Mutating a minibinder against a Lactococcus Spx/MgsR family protein

The target was an Spx/MgsR family RNA polymerase-binding regulatory protein from Lactococcus.

Target sequence: MIRVFKNRSYNFAIERIKKLFDDYHVSYEILTPTRLKREYILHILKISDNGFEQIMVSKMKGKKLYDQVFGDEDIEKFTVNEMIDILLINPRLIKTPIIFNDTQLLVGYDPDGIRLFLPRIRQRHFKVQQEGRAK

Starting binder sequence: SEERKREVRRRFREFLRPLLSAISSGGGSEERIKRLNRGLIRMIREFRRVGASDEAFEEIFREVREEERERRR

This is the structural model for those sequences.
């Protein structure tokens, strides 16, 4: 099952993703913050290359939000469970869109990367994508 | 102990309510939200230190979110 995480705001990239999947008859589910679950974040972290750094808004671009949530706290001292708790309560800390299935993850809108979720392109590009990110 | 877990869950609920209310109202005062998040972070650490489960976290979060929705009707 392909899932697309979005915040509550209208997002042009989300609408383009939805149109692409609809045009290719790809099944997907939209996840809003209220439908976000711990199991989804755990799965995303498991298949990610860089864990929280990959899925959280950057400290530089999100300085105000980081100050509001963390203040002077050392983020590296939180356990994985504590960080997931914080993300569930403060989902604006999570980048959008996030597109994922059982094995693949795309954070942010990337027209080239999104094709990996299409039936034919996904199969042909699978090995190249994994080597480019995992290495 | 079960008594300690019950008290920590109650306090977690108490910190979560004003935070979700402030977020729902469009971001309220930055200083209030920052203070609430400091308290919540401390409660999350205590919540996990006493061995509270993921299910307990999600139950409380769901309950408080639903309370906030009813209050705003």
């Amino acid at each position: 099952m392909i899932r697309v995480f979005k915040n509550r705001s209208y997002n042009f990239a989300i609408e383009r993703i939805k149109k692409l999947f609809d045009d290719y008859h790809v099944s997907y589910e939209i996840l809003t913050p209220t439908r976000l679950k711990r199991e989804y974040i755990l799965h995303i972290l498991k298949i990610s290359d860089n864990g929280f750094e990959q899925i959280m808004v950057s400290k530089m671009k999100g300085k105000k939000l980081y100050d509001q949530v963390f203040g002077d706290e050392d983020i590296e001292k939180f356990t994985v469970n504590e960080m997931i708790d914080i993300l569930l309560i403060n989902p604006r800390l999570i980048k959008t869109p996030i597109i994922f299935n059982d094995t693949q993850l795309l954070v942010g809108y990337d027209p080239d990367g999104i094709r990996l979720f299409l039936p034919r392109i996904r199969q042909r590009h699978f090995k190249v994508q994994q080597e480019g990110r995992a290495k | 102990s079960e008594e300690r877990k019950r008290e920590v869950r109650r306090r977690f609920r108490e910190f979560l309510r004003p935070l979700l209310s402030a977020i729902s109202s469009g971001g309220g005062s930055e200083e209030r939200i920052k203070r609430l998040n400091r308290g919540l972070i401390r409660m999350i650490r205590e919540f996990r230190r006493v061995g509270a489960s993921d299910e307990a976290f999600e139950e409380i979060f769901r309950e408080v979110r639903e309370e906030e929705r009813e209050r705003r009707r």

Nobody measured binding here; every structure and outcome was a computed prediction.

In the first trial, with the binder mutations phenylalanine 57 to histidine and glutamate 58 to lysine introduced, predicted affinity fell below that of the starting design, our reference. On the binder's third helix, Phe57 had rested against the target's Asp85, Leu88 and Ile89, while Glu58 grazed target Arg38. The variant could not be placed reliably. A more polar ring beside greasy residues could have hurt, as could a positive charge near an arginine.

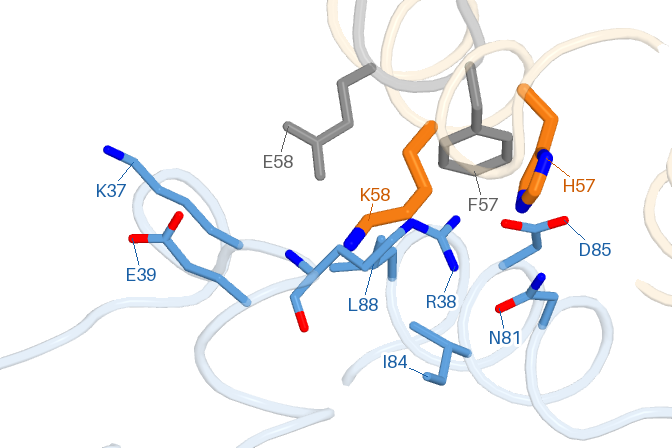
Phenylalanine 57 to histidine and glutamate 58 to lysine, overlaid on the reference pose near target Arg38, Asp85 and Leu88, with old side chains gray, new ones orange and target residues blue. Only one of the repeated predictions is pictured each time, with dashes for its possible hydrogen bonds; only those that persist from model to model count as bonds in the text.

With glutamate 30 to arginine, the prediction was that the binder might well bind just as before. This second-helix residue gave up its salt bridge to target Lys64 and lay against it as a like charge. Meanwhile, binder Arg45 gained a salt bridge to target Glu82, which perhaps offset the cost. The mutation was not kept.

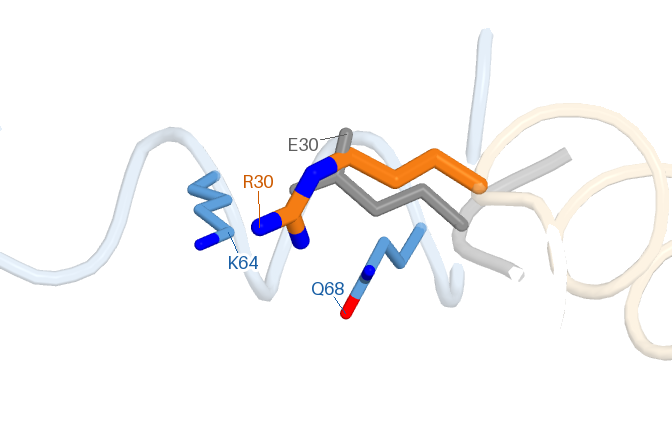
Glutamate 30 to arginine, beside target Lys64 and Gln68.

Computed affinity following phenylalanine 57 to methionine and arginine 65 to valine turned out lower. Both sat on the third helix, where Arg65 had touched target Thr34 and hydrogen-bonded to its backbone. A valine side chain cannot make that bond, and methionine lacks the flat face of phenylalanine. No dependable complex emerged, and either loss might have been responsible.

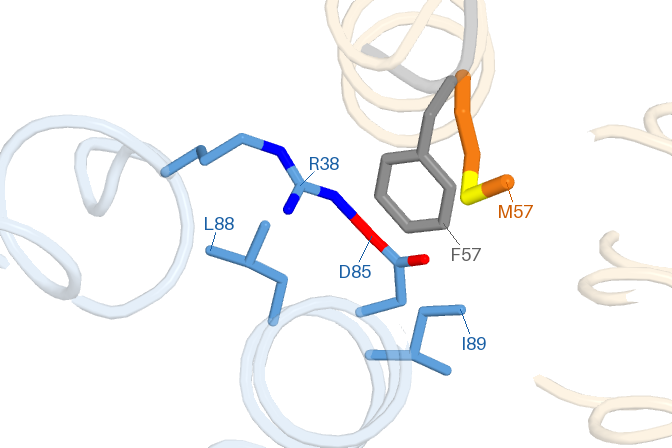
Phenylalanine 57 to methionine, among target Arg38, Asp85, Leu88 and Ile89.

The way I read the prediction, phenylalanine 12 to tyrosine with arginine 45 to glycine was a loss for binding. Phe12, on the first helix, had contacted target Ile89, and Arg45, on the second, had paired with target Glu73 while leaning on Phe78. The variant's position was uncertain. The added hydroxyl may have suited its nonpolar neighbor poorly, or glycine may have weakened the helix as well as removing a side chain.

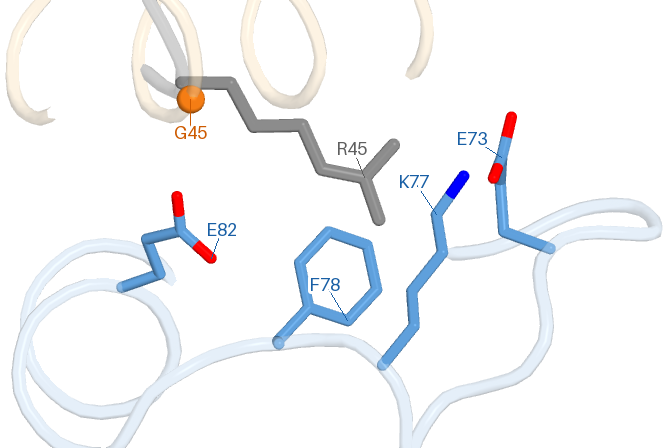
Arginine 45 to glycine, facing target Glu73, Phe78 and Glu82.

Lysine 34 to histidine left the binder's modelled hold on the target looser than the reference's. From the second helix, Lys34 had formed a salt bridge with target Asp67 and lain along Gln68. Histidine is shorter and mostly neutral, so I suspect it could not sustain that pairing, although there was no trustworthy bound structure to check.

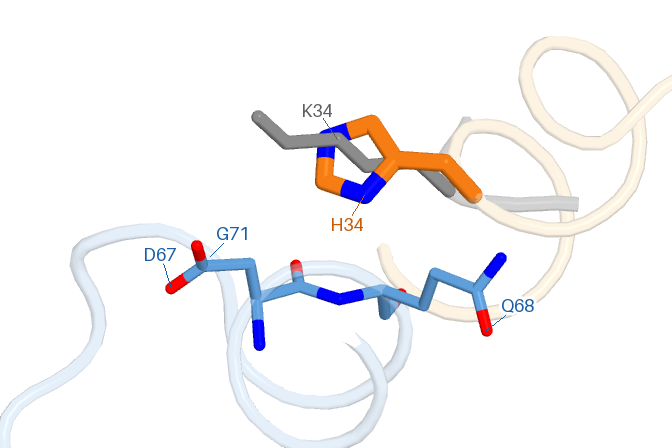
Lysine 34 to histidine, near target Asp67 and Gln68.

With leucine 40 to glutamate and arginine 45 to tyrosine introduced, the expected affinity dropped. Leu40, on the second helix, had nestled against target Ile89, where a carboxylate would probably be costly to bury. Tyrosine, for its part, could not replace the charge that Arg45 offered target Glu73. The binding arrangement was unresolved, and the trial did not separate the two effects.

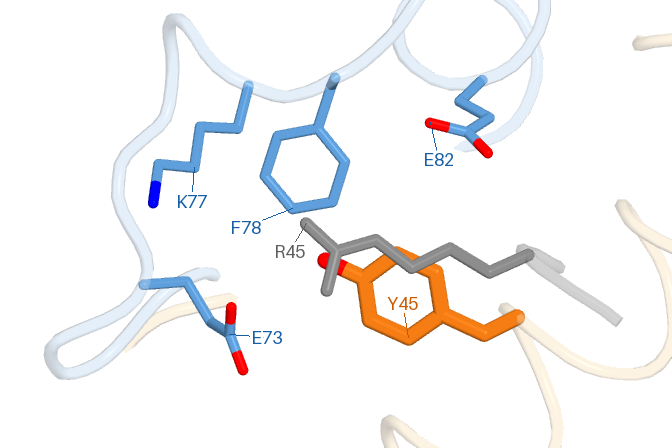
Arginine 45 to tyrosine, superimposed on the reference pose near target Glu73, Lys77 and Phe78.

With phenylalanine 57 to methionine alone, the binder was predicted to bind less avidly. Once again it found no convincing seat on the target, so this mutation was enough to do harm without any change at binder position 65. Since methionine is also hydrophobic, I infer that the target's Asp85, Leu88 and Ile89 favored the breadth or rigidity of the phenyl ring.

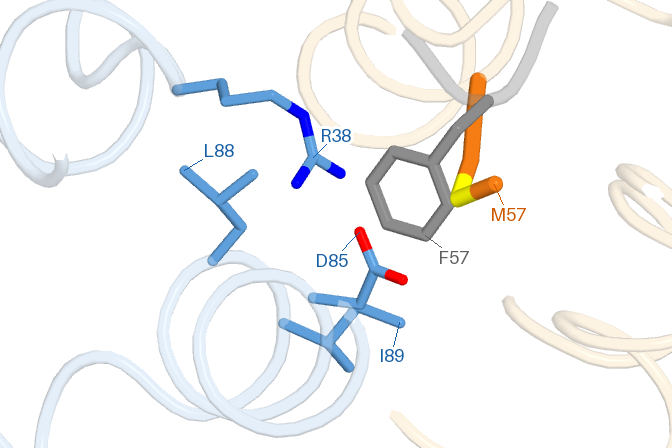
Phenylalanine 57 to methionine, with target Asp85, Leu88 and Ile89.

Predicted affinity following arginine 45 to serine and arginine 48 to tyrosine came out about unchanged. On the second helix, Ser45 traded the contacts with target Glu73 and Phe78 for a hydrogen bond to Glu82. Binder Arg48 had formed a salt bridge with target Asp85 while sitting near the target's positive Arg38; Tyr48 hydrogen-bonded to both and lay against Asn81, Glu82 and Asp85. Gains and losses apparently balanced, and the reference stayed.

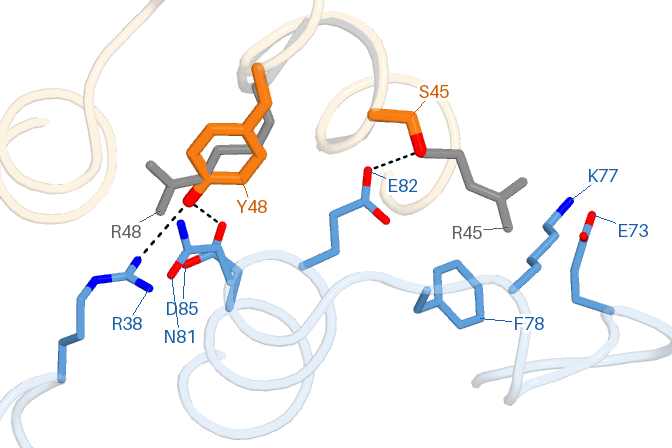
Arginine 45 to serine and arginine 48 to tyrosine, opposite target Arg38, Glu73, Glu82 and Asp85.

As I saw the computed result, changing the binder's own arginine 38 to serine was a non-event for binding. This second-helix arginine had only brushed target Phe70 and Gly71, and serine made no lasting contact. There seemed to be little to lose, and the mutation was set aside.

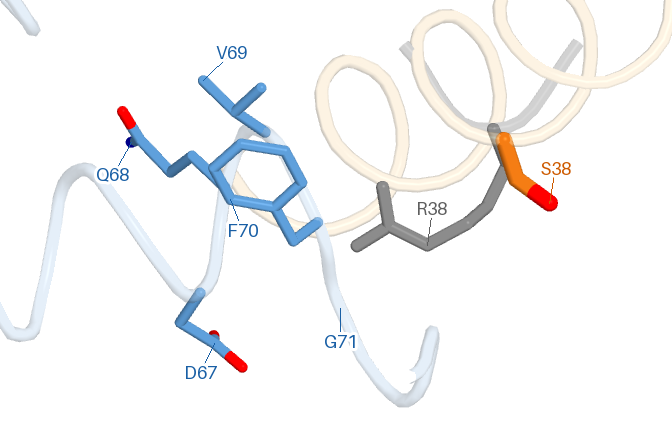
Binder arginine 38 to serine, near target Phe70 and Gly71.

Binder arginine 38 to leucine left the predicted hold much as it was in the reference. Leucine did settle against target Phe70, and binder Glu58 picked up a salt bridge to target Arg38. Extra contacts, then, did not guarantee a better design, and this one was not carried forward.

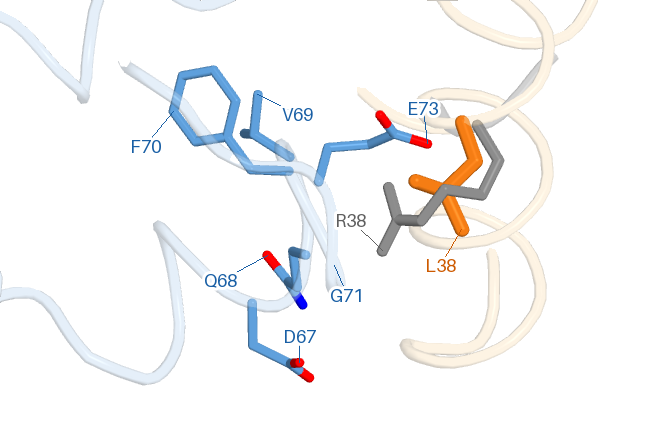
Binder arginine 38 to leucine, beside target Phe70, Gly71 and Glu73.

With binder arginine 38 to threonine and arginine 65 to tyrosine introduced, modelled affinity fell. The new contacts could not be read with any certainty. Because position 38 had tolerated both serine and leucine, my suspicion fell on losing Arg65's hydrogen bond to the backbone of target Thr34. Still, threonine is a poor helix former and was not tested alone.

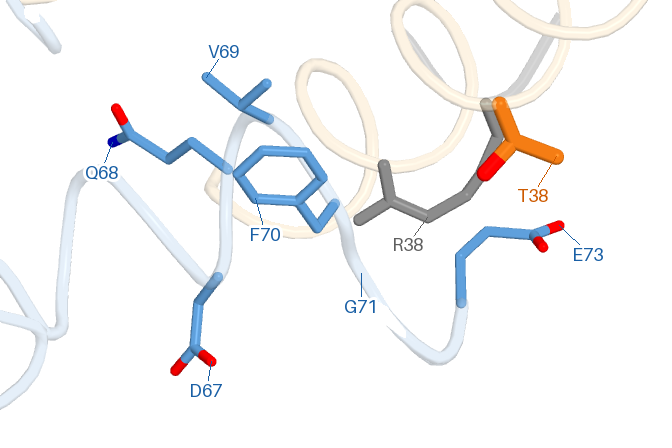
Binder arginine 38 to threonine, near target Val69, Phe70 and Gly71.

With isoleucine 41 to valine and arginine 65 to leucine, the binder might well bind less avidly, by the prediction. Ile41, on the second helix, had fitted against target Phe70 and Phe78, and valine offered those rings less bulk. No reliable placement was found. Every replacement of binder Arg65 so far had accompanied a setback, but always alongside another mutation.

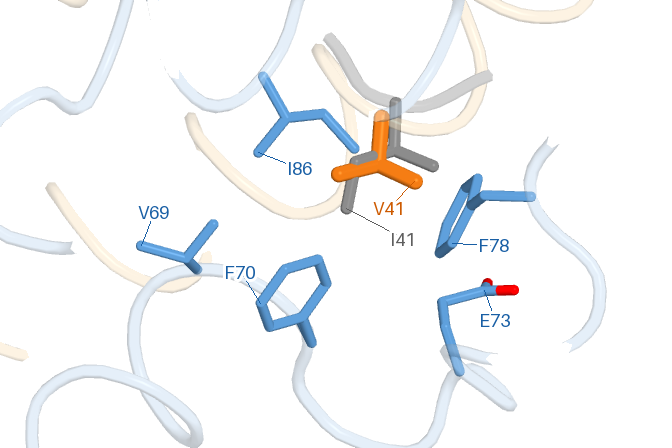
Isoleucine 41 to valine, among target Phe70, Phe78 and Ile86.

Predicted affinity following glutamate 58 to aspartate turned out far higher. On the third helix, Glu58 had scarcely met target Arg38, whereas Asp58 pressed against it and formed a salt bridge. The charge was the same, so the shorter, less flexible side chain presumably held it in a better place. Elsewhere, binder Ile41 gained contact with target Glu73, and binder Phe57 lost touch with target Leu88. This design became the reference.

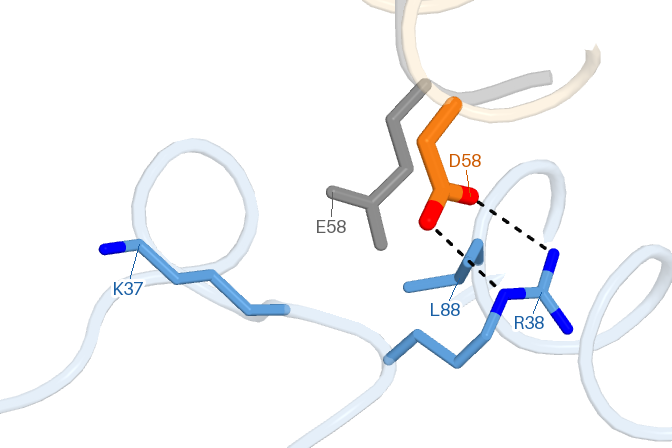
Glutamate 58 to aspartate, beside target Lys37, Arg38 and Leu88.

To my eye, glutamate 30 to methionine with lysine 34 to asparagine was a large predicted loss for binding. Binder Glu30 and Lys34 had formed salt bridges with target Lys64 and Asp67, respectively. Both replacements were neutral, and the variant had no well-defined bound position. Those complementary charges may have helped align the second helix.

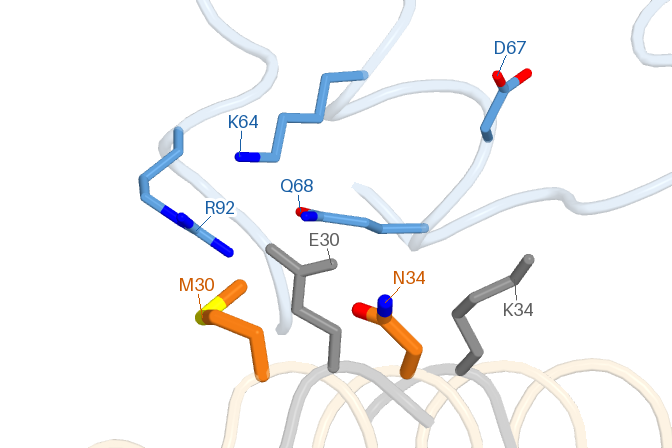
Glutamate 30 to methionine and lysine 34 to asparagine, opposite target Lys64, Asp67 and Gln68.

Leucine 20 to valine with arginine 45 to glutamate left the computed hold about level with the reference. On the first helix, Val20 lost only a glancing contact with target Ile89. Glu45 faced a like charge in target Glu73 but found a salt bridge with target Lys77, which may explain why reversing the charge was tolerated. Neither mutation was retained.

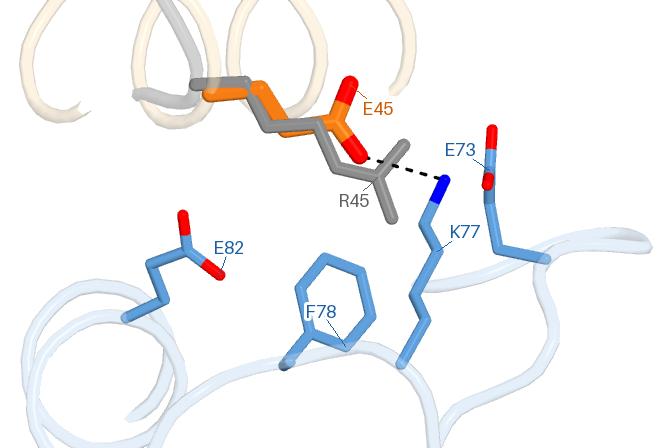
Arginine 45 to glutamate, near target Glu73, Lys77 and Phe78.

With isoleucine 44 to methionine and phenylalanine 57 to leucine introduced, predicted affinity fell sharply. On the second helix, Ile44 had covered target Glu82 and Asp85, while Met44 kept only Asp85. Leu57 merely skimmed target Arg38 and Asp85, and the ring's contact with Ile89 was gone. That fitted a need for phenylalanine at position 57, though Met44 may have shared the blame.

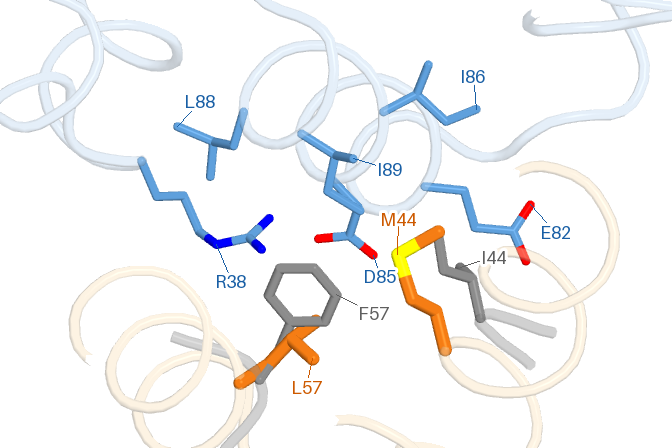
Isoleucine 44 to methionine and phenylalanine 57 to leucine, with target Arg38, Glu82, Asp85 and Ile89.

With arginine 45 to lysine and phenylalanine 61 to histidine, the binder was expected to bind more avidly. Lys45 preserved the salt bridge to target Glu73 and the contact with Phe78. His61, on the third helix, sat against target Leu88 and Ile89 as phenylalanine had. The contacts did not explain the gain or single out either mutation, and both joined Asp58 in the new reference.

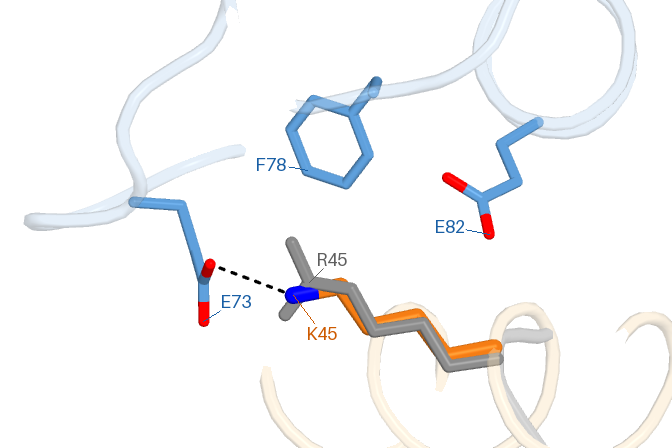
Arginine 45 to lysine, beside target Glu73, Phe78 and Glu82.

Modelled affinity following lysine 34 to arginine and binder arginine 38 to leucine proved essentially unchanged. Arg34 kept the salt bridge to target Asp67 and the contact with Gln68, suggesting that either long, positive side chain would serve. In this reference, binder Arg38 hydrogen-bonded to the backbone of target Gln68 and Val69, whereas Leu38 only grazed Phe70, Gly71 and Glu73. Binder Ile33 also left target Gln68, and binder Lys45 lost its salt bridge, all at no evident cost. The reference stood.

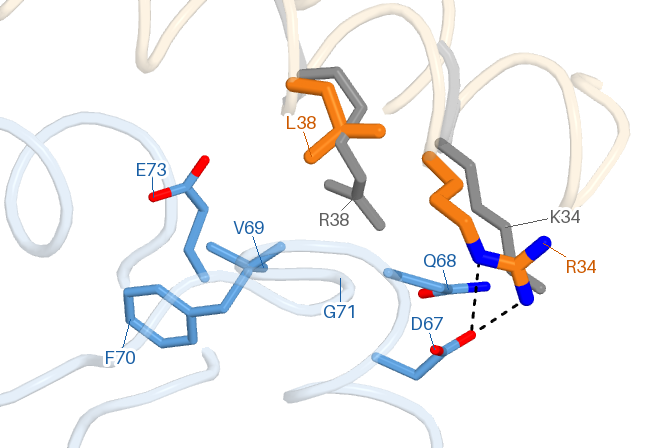
Lysine 34 to arginine and binder arginine 38 to leucine, along target Asp67, Gln68, Val69 and Phe70.

The way I read it, isoleucine 23 to leucine with arginine 49 to alanine was a predicted gain for binding. On the first helix, Leu23 touched target Ile89 and Asn90 as lightly as isoleucine had, and position 49, on the second, made no stable contact before or after. Binder Leu16 even lost its contact with target Ile89. The interface therefore offered no explanation, although leucine and alanine both favor helices and might have steadied the fold. Both mutations were kept.

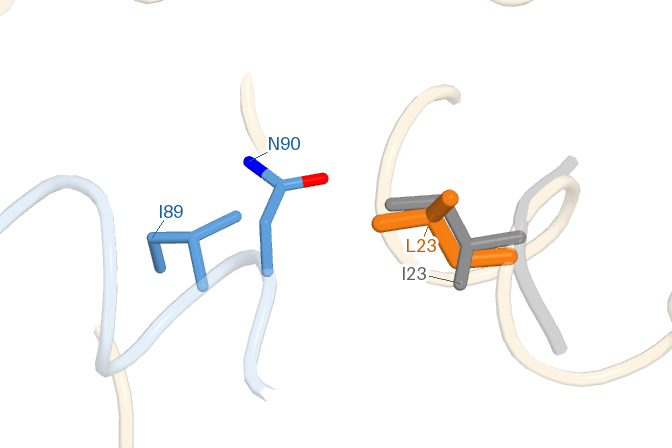
Isoleucine 23 to leucine, near target Ile89 and Asn90.

That design was the best overall, with a confidently modelled interface and far better predicted binding than the start. It carried isoleucine 23 to leucine, arginine 45 to lysine, arginine 49 to alanine, glutamate 58 to aspartate and phenylalanine 61 to histidine.

Final binder sequence: SEERKREVRRRFREFLRPLLSALSSGGGSEERIKRLNRGLIRMIKEFRAVGASDEAFDEIHREVREEERERRR

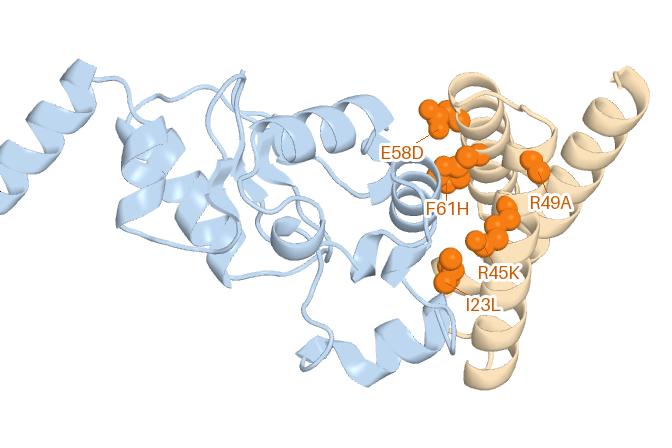
The whole final complex, with the target pale blue, the binder pale orange and the side chains that differ from the start as orange spheres.

So what did this target want? The predictions favored a nonpolar center on the binder's second and third helices: Leu40 against target Ile89, Ile41 against Phe70 and Phe78, Ile44 against Glu82, Asp85 and Ile86, and Phe57 against Asp85 and Ile89. Around it they favored well-placed charges. Binder Asp54 and Asp58 both engaged target Arg38, and aspartate at 58 was the one large gain traceable to a single mutation. A long, positive side chain at binder position 34 suited target Asp67.

The predictions were more forgiving at binder positions 30, 38 and 48, and at 45 when the replacement had a polar partner. They accepted histidine at 61 against target Leu88 and Ile89, in company with Lys45, and favored Leu23 and Ala49 as a pair. On the less certain evidence of combined mutations, they discouraged a charge at 40, a smaller side chain at 41, glycine at 45 and removing the Arg65 that reached target Thr34. Most clearly, they argued against giving up the positive charge at binder position 34 or the phenyl ring at 57.